# Side-chain swaps in a nanobody against an AMP-dependent synthetase/ligase domain-containing protein

The target is an AMP-dependent synthetase/ligase domain-containing protein from Pentapetalae.

Target sequence: MILSGENVEPSVIEEAAMRSSLIQQIVVIGQDQRRLGAIIVPNREEVSLEAKKLMSSSSSIQETEAVKKILREELRKWTWDCSFQVNGPVLVVEEAFTVDNGLMTPTMKVKRDQVSSLYRHQIEELYK

Starting nanobody, numbered sequentially rather than by an antibody scheme: EVQLVESGGGLVQAGGSLRLSCVASGIDLRDDQMAWYRQPPGNERDWVATIIGENKVAADSVKGRFTVSRDNAKNTLYLQMNSLEPEDTATYYCWDDDEKIWGQGTLVTVSS

Predicted complex (target, then binder):
Amino acid sequence: MILSGENVEPSVIEEAAMRSSLIQQIVVIGQDQRRLGAIIVPNREEVSLEAKKLMSSSSSIQETEAVKKILREELRKWTWDCSFQVNGPVLVVEEAFTVDNGLMTPTMKVKRDQVSSLYRHQIEELYK
Amino acid sequence: EVQLVESGGGLVQAGGSLRLSCVASGIDLRDDQMAWYRQPPGNERDWVATIIGENKVAADSVKGRFTVSRDNAKNTLYLQMNSLEPEDTATYYCWDDDEKIWGQGTLVTVSS
């Protein structure tokens, strides 16, 4: 993956982020962008609990914003020592990547190119 | 020769439904990333929905109202459009991302 002319190994970041109990699956994005982003399948129950705590401390924050904020903090927490940080947009998706739906290999690896292609237009909107 | 042919467009009242078809020839759609785009009068072509295998995503403006699907036995891509609004008026195009080809388009007009 190329970011601002540098090679980035997204699997290093993804493996670090997967240590979070709030993240079910993650795909690092940002090919040819200035900032790395991510597509995240959250562990919905855990994230919803954390979102409720944040919403009770702020009367104006919506659940979708709270979820994104929580996931950004989780990324920073678990990837702080990586060479590159995920400082760009986060796309939260509800559909898991599976062998059955063709977004995961039988060896349990997410198909980055297929996932990125599927969500290409949402990704493009977020980087605007 | 690979060809995509859309059909099913027409005039419909707001709140109505239409189903668009895109029949492929010269190619098997089963393994291809397929999409629908639309071009409103006087505007740029906008993405509507994408299908890869069984995975489907749609633009926020049509999410919940439009559904892309594929019938591999008929080598046909579909777009089911429900709860149509005047803003949905456009020429709708079928796109095969693997072959990089467009269909000729089918016009949908939604009247109030």
């Amino acid at each position: 993956m190329i970011l601002s002319g540098e090679n980035v190994e997204p699997s290093v970041i993804e493996e670090a982020a997967m240590r979070s109990s709030l993240i079910q699956q993650i795909v690092v994005i940002g090919q040819d962008q200035r900032r790395l982003g991510a597509i995240i399948v959250p562990n919905r129950e855990e994230v919803s609990l954390e979102a409720k705590k944040l919403m009770s401390s702020s009367s104006s924050i919506q659940e979708t914003e709270a979820v994104k904020k929580i996931l950004r903090e989780e990324l920073r927490k678990w990837t702080w020592d990586c060479s590159f940080q995920v400082n760009g947009p986060v796309l939260v998706v509800e559909e898991a990547f599976t062998v059955d739906n063709g977004l995961m290999t039988p060896t349990m690896k997410v198909k980055r190119d297929q996932v990125s292609s599927l969500y290409r237009h949402q990704i493009e909107e977020l980087y605007k | 020769e690979v060809q995509l042919v859309e059909s099913g467009g027409g005039l419909v009242q707001a709140g109505g439904s239409l189903r668009l078809s895109c029949v492929a020839s010269g190619i098997d759609l089963r393994d291809d990333q397929m999409a629908w785009y639309r071009q409103p009068p006087g505007n740029e072509r906008d993405w509507v929905a994408t299908i890869i295998g069984e995975n489907k995503v749609a633009a926020d403006s049509v999410k919940g109202r439009f559904t892309v699907s594929r019938d591999n036995a008929k080598n046909t891509l579909y777009l089911q459009m429900n709860s149509l609004e005047p803003e949905d008026t456009a020429t709708y195009y079928c796109w095969d991302d693997d072959e990089k080809i467009w269909g000729q388009g089918t016009l949908v007009t939604v009247s109030s």

All structures and outcomes here come from computational prediction, and none has been measured in an experiment.

## Valine 57 to glutamine

Swapping valine 57 to glutamine in CDR2 leaves predicted affinity essentially unchanged. Valine rests against the target's helical Leu118 and Tyr119. Glutamine keeps these contacts and adds hydrogen bonds to target Tyr119 and Gln122, which may only repay the cost of taking its amide out of water. The starting design remains the parent sequence.

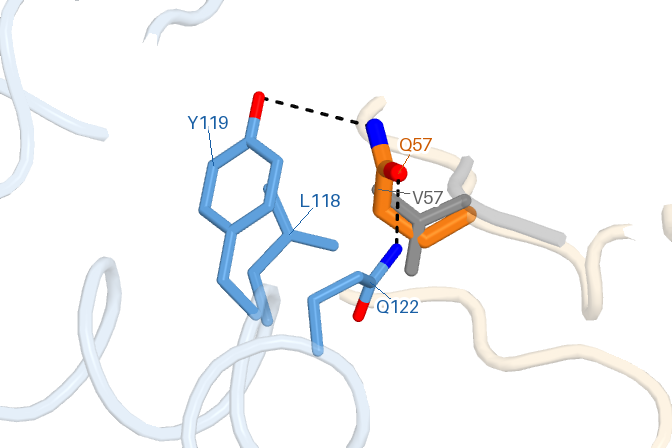
Valine 57 to glutamine beside target Leu118, Tyr119 and Gln122, with the old side chain gray, the new one orange and target residues blue. These views use one predicted model apiece and draw its polar contacts as dashes; the text counts only contacts that most of the models share.

## Asparagine 55 to leucine

The calculation strongly disfavors asparagine 55 to leucine, also in CDR2. Asparagine hydrogen-bonds to the backbone of target Asn101, in a loop, and touches that residue, Leu103 and Leu118. Leucine's side chain cannot form such a bond, a plausible cause, although the mutant has no reliable modelled placement to confirm it.

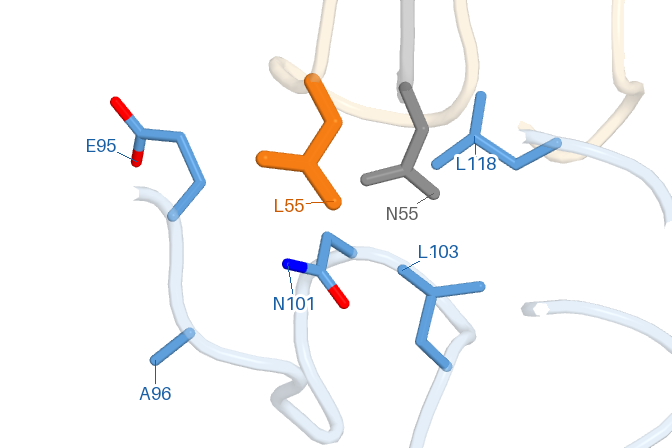
Asparagine 55 to leucine near target Asn101, Leu103 and Leu118.

## Valine 57 to histidine

With valine 57 to histidine, predicted affinity is much lower. The complex is too uncertain to show what replaces valine's contacts with target Leu118 and Tyr119. Since glutamine is tolerated, the rigid ring is a likelier problem than polarity.

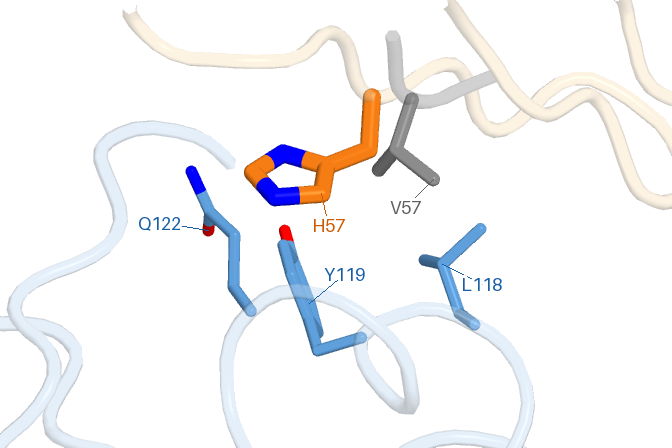
Valine 57 to histidine beside target Leu118, Tyr119 and Gln122.

## Glutamate 54 to proline

The modelled interface improves on swapping glutamate 54 to proline in CDR2. Glutamate only grazes target Asp100, whereas proline sits against the neighboring Asn101. Removing a negative charge near an aspartate may help, as may stiffening the binder's loop. This mutant becomes the parent sequence.

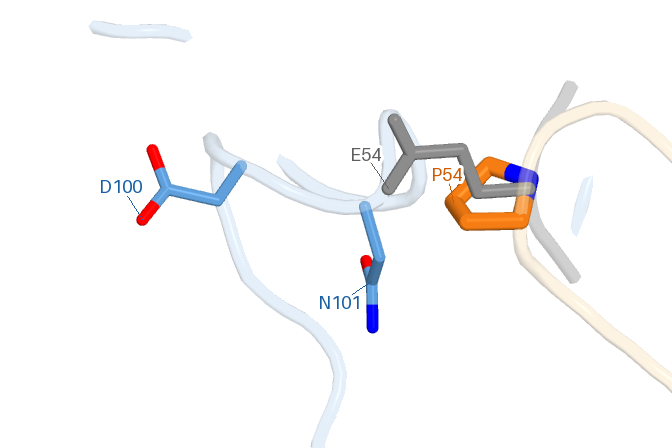
Glutamate 54 to proline with target Asp100 and Asn101.

## Isoleucine 52 to leucine

Isoleucine 52 to leucine, in CDR2, gives higher predicted affinity. Isoleucine lies against target Ser117 and Leu118, while leucine only brushes Leu103, Gln114 and Leu118. Elsewhere, binder Gln33 gains a hydrogen bond to the backbone of target Ser117, and binder Asn55 gains one to target Asn101. Moving the side-chain branch away from the backbone may let these neighbors settle more closely. The swap is carried forward.

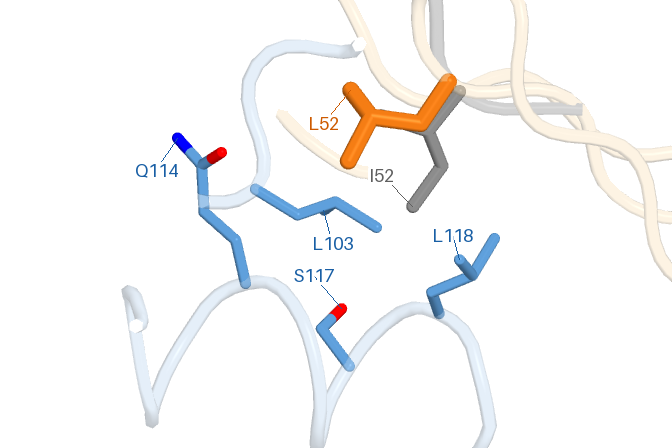
Isoleucine 52 to leucine among target Leu103, Gln114, Ser117 and Leu118.

## Lysine 56 to threonine

Predicted affinity holds level when CDR2 receives the swap lysine 56 to threonine. Neither side chain makes lasting contact with the target, which probably explains the indifference. The parent sequence is retained.

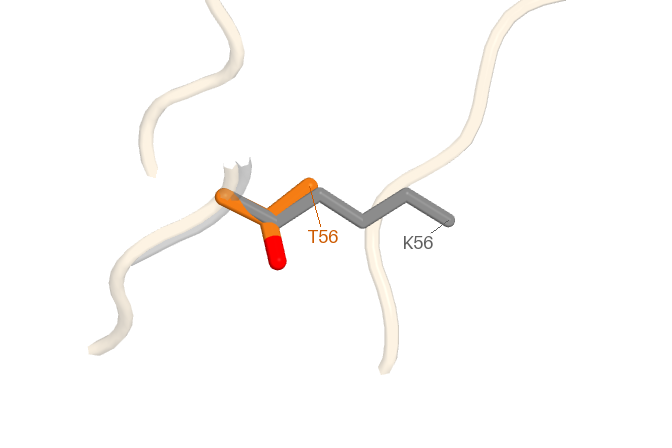
Lysine 56 to threonine, with no target residue close enough to draw.

## Leucine 29 to isoleucine, glutamine 33 to threonine and lysine 56 to threonine

A mutant combining leucine 29 to isoleucine and glutamine 33 to threonine in CDR1 with lysine 56 to threonine is favored by the calculation. Positions 29 and 56 stay clear of the target before and after. The shorter Thr33 gives up glutamine's bond to the backbone of target Ser117, but still touches and hydrogen-bonds to that serine.

The surrounding contacts shift too. Binder Thr50 and Leu52 close against target Leu118, and binder Asp97 against target Arg120, while framework Tyr37 loses its hydrogen bond and packing with target His121. The swap at 56 is neutral alone, which points toward CDR1, but no single swap can be credited. All three enter the parent sequence.

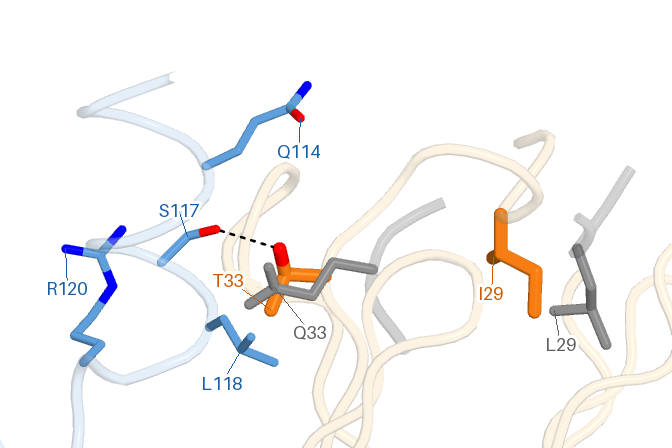
Glutamine 33 to threonine and leucine 29 to isoleucine, with target Gln114, Ser117, Leu118 and Arg120.

## Glutamate 99 to histidine

Glutamate 99 to histidine, in CDR3, is neither favored nor disfavored. Neither residue engages the target consistently, so the lost charge seems to matter little. The swap is not kept.

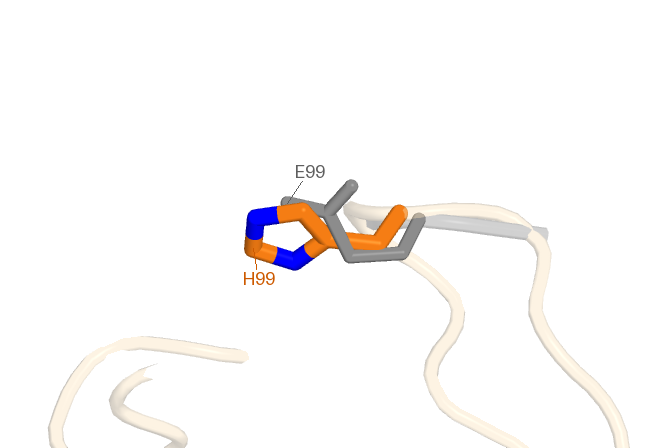
Glutamate 99 to histidine, with no target residue within drawing range.

## Asparagine 55 to glycine, valine 57 to threonine and aspartate 97 to tyrosine

Together, asparagine 55 to glycine, valine 57 to threonine and aspartate 97 to tyrosine leave the modelled interface about as good as before. Gly55 loses asparagine's side-chain contacts but holds target Asn101 through a hydrogen bond between backbones. Thr57, shaped much like valine, stays against target Leu118 and Tyr119 and bonds to Gln122. In CDR3, Tyr97 touches target Arg120 without aspartate's salt bridge.

Binder Pro54 also reaches target Gly102, while binder Thr33 lets go of target Ser117 and binder Leu52 of target Leu118. Gains and losses may cancel, so no swap is shown to be neutral by itself. The parent sequence stands.

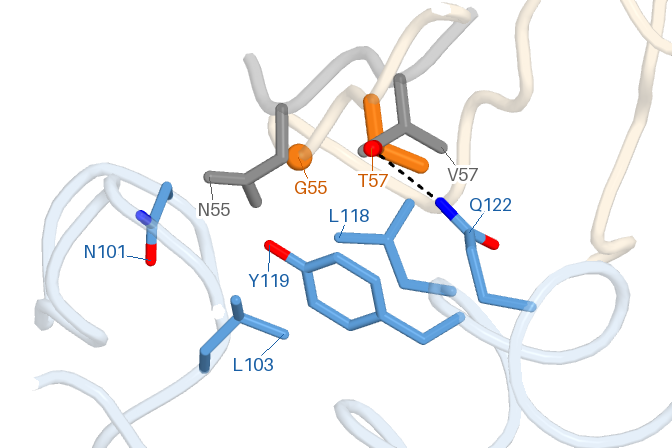
Asparagine 55 to glycine and valine 57 to threonine, with target Asn101, Leu103, Leu118, Tyr119 and Gln122.

## Alanine 58 to tyrosine

Swapping alanine 58 to tyrosine in CDR2 makes no appreciable difference to predicted affinity. Even the large ring finds no steady partner on the target, and alanine stays.

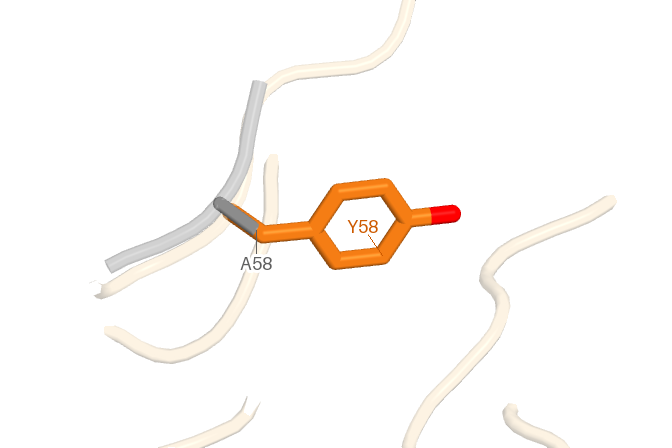
Alanine 58 to tyrosine, with no target residue near enough to show.

## Asparagine 55 to leucine

In the current parent sequence, asparagine 55 to leucine makes the modelled interface deteriorate sharply. Leucine preserves the contacts with target Asn101, Leu103 and Leu118 and even reaches Glu95, but the hydrogen bonds to Asn101 disappear. Both leucine mutants fare badly, while the glycine-containing mutant, which still bonds to Asn101, holds level. This suggests that the polar link matters more than hydrophobic bulk.

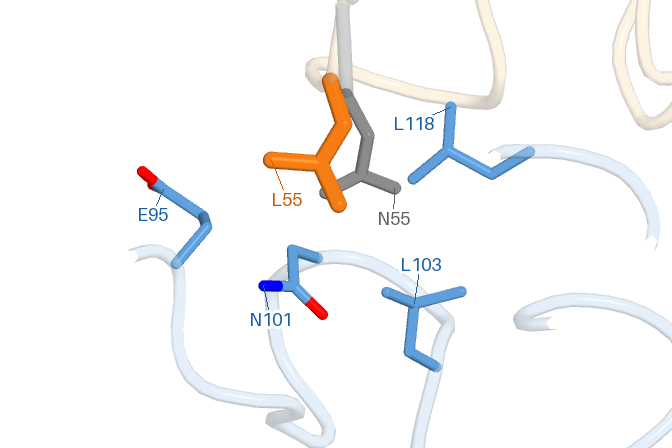
Asparagine 55 to leucine with target Glu95, Asn101, Leu103 and Leu118.

## Leucine 52 to lysine

Predicted affinity is far lower for leucine 52 to lysine. The parent's leucine nestles against target Gln114 and Leu118, and the mutant cannot be placed with confidence. A charge beside the hydrophobic Leu118 is probably costly to bury.

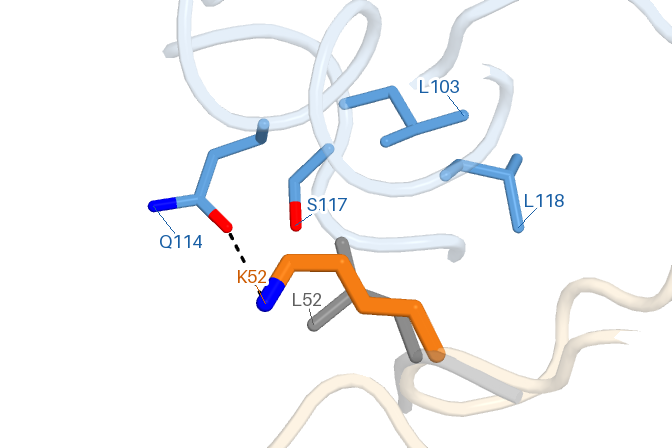
Leucine 52 to lysine among target Leu103, Gln114, Ser117 and Leu118.

## Leucine 52 to tyrosine

The swap leucine 52 to tyrosine is heavily disfavored. No dependable binding arrangement emerges, so the cause is uncertain, but the ring may be too large for the space leucine fills beside target Gln114 and Leu118.

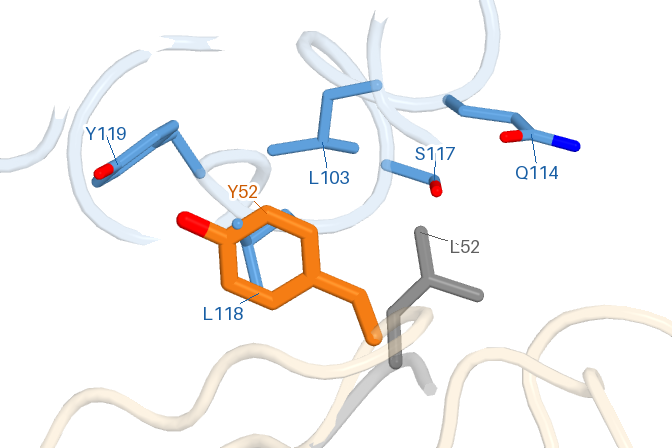
Leucine 52 to tyrosine, laid onto the parent's pose, with target Leu103, Gln114, Ser117, Leu118 and Tyr119.

## Leucine 52 to isoleucine

Reverting leucine 52 to isoleucine lowers predicted affinity. Isoleucine keeps contact with target Leu118 but trades Gln114 for Ser117. Binder Thr33 loses its hold on that serine and binder Thr50 leaves target Leu118, and the restored hydrogen bond from binder Tyr37 to target His121 evidently does not compensate. Because the two side chains are isomers, shape is the likely cause. Leucine stays.

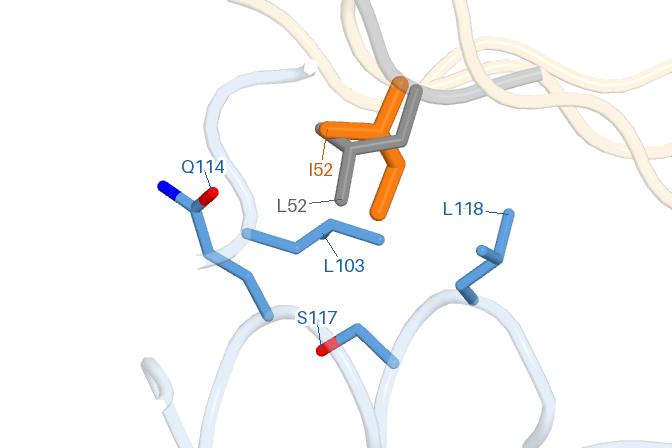
Leucine 52 to isoleucine beside target Leu103, Gln114, Ser117 and Leu118.

## Threonine 33 to valine, proline 54 to glutamate and valine 57 to methionine

The modelled interface deteriorates greatly with threonine 33 to valine, proline 54 to glutamate and valine 57 to methionine. Lacking a hydroxyl, Val33 cannot bond to target Ser117 and scarcely reaches it. Glu54 loses proline's contact with target Asn101, while Met57 still lies against target Leu118 and Tyr119. Binder Thr50 also leaves target Leu118, and binder Asn55 loses part of its hydrogen bonding to target Asn101. Undoing the favorable proline swap probably contributes, but the blame cannot be divided.

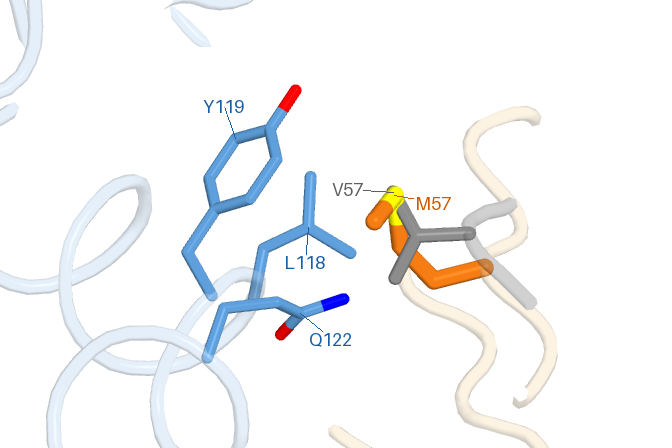
Valine 57 to methionine with target Leu118, Tyr119 and Gln122.

## Leucine 52 to asparagine

Leucine 52 to asparagine brings much lower predicted affinity. Asparagine still touches target Leu118 and replaces leucine's packing against Gln114 with a hydrogen bond. An amide of similar size is apparently a poor substitute for a nonpolar surface here.

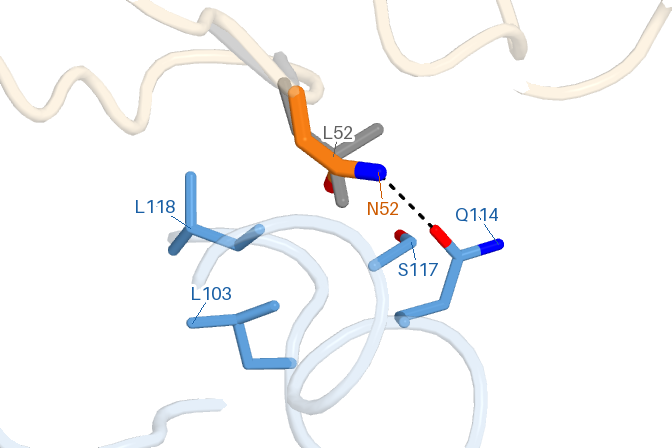
Leucine 52 to asparagine near target Leu103, Gln114, Ser117 and Leu118.

## Threonine 33 to isoleucine, threonine 50 to isoleucine and leucine 52 to serine

The combination of threonine 33 to isoleucine, threonine 50 to isoleucine and leucine 52 to serine is strongly disfavored. Ile33 loses the hydrogen bond to target Ser117, Ile50 in CDR2 moves from target Leu118 to Arg120 and His121, and the small Ser52 only skims target Gln114 and Leu118. Binder Tyr37 regains target His121, while binder Asp97 loses its packing against target Arg120. The loosened grip around Ser117 and Leu118 may explain the result, though the swaps are not separated.

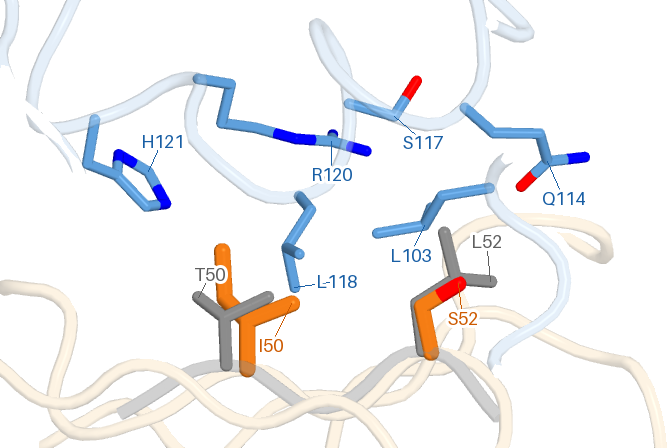
Threonine 50 to isoleucine and leucine 52 to serine, with target Gln114, Ser117, Leu118, Arg120 and His121.

## The resulting design

The best design carries leucine 29 to isoleucine, glutamine 33 to threonine, isoleucine 52 to leucine, glutamate 54 to proline and lysine 56 to threonine. Its predicted affinity is far higher than that of the starting nanobody, and its interface is modelled with confidence.

Final sequence: EVQLVESGGGLVQAGGSLRLSCVASGIDIRDDTMAWYRQPPGNERDWVATILGPNTVAADSVKGRFTVSRDNAKNTLYLQMNSLEPEDTATYYCWDDDEKIWGQGTLVTVSS

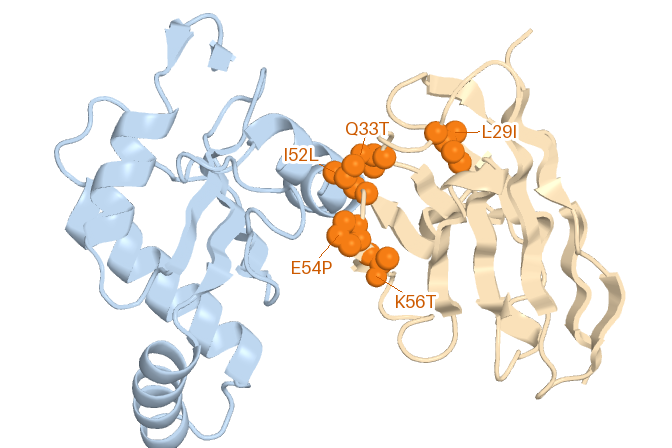
The final complex, with the target pale blue, the binder pale orange and side chains that differ from the start as orange spheres.

## What the predictions favor

The predictions favor a binder that surrounds the target's helical Leu118 while holding the loop at Asn101. Against the helix, binder position 52 prefers leucine, with Thr50 and Val57 alongside and Thr33 bonding to target Ser117. Against the loop, proline is preferred to glutamate at binder position 54, and position 55 appears to need a hydrogen bond to target Asn101, as asparagine provides.

Framework Trp47, against target His121 and Gln122, and the salt bridge from binder Asp97 to target Arg120 complete the interface, though neither is tested alone. Binder Lys100 lies near the like-charged Arg120, an untested possible liability.

The calculation disfavors charged, polar or aromatic replacements at binder position 52 and, less severely, isoleucine. It also disfavors leucine at 55 and histidine at 57, although glutamine is tolerated at 57. Nonpolar residues at 33 appear only in combined mutants that fare poorly, so they warrant caution. Single swaps at 56, 58 and 99, away from the target, bring no predicted benefit.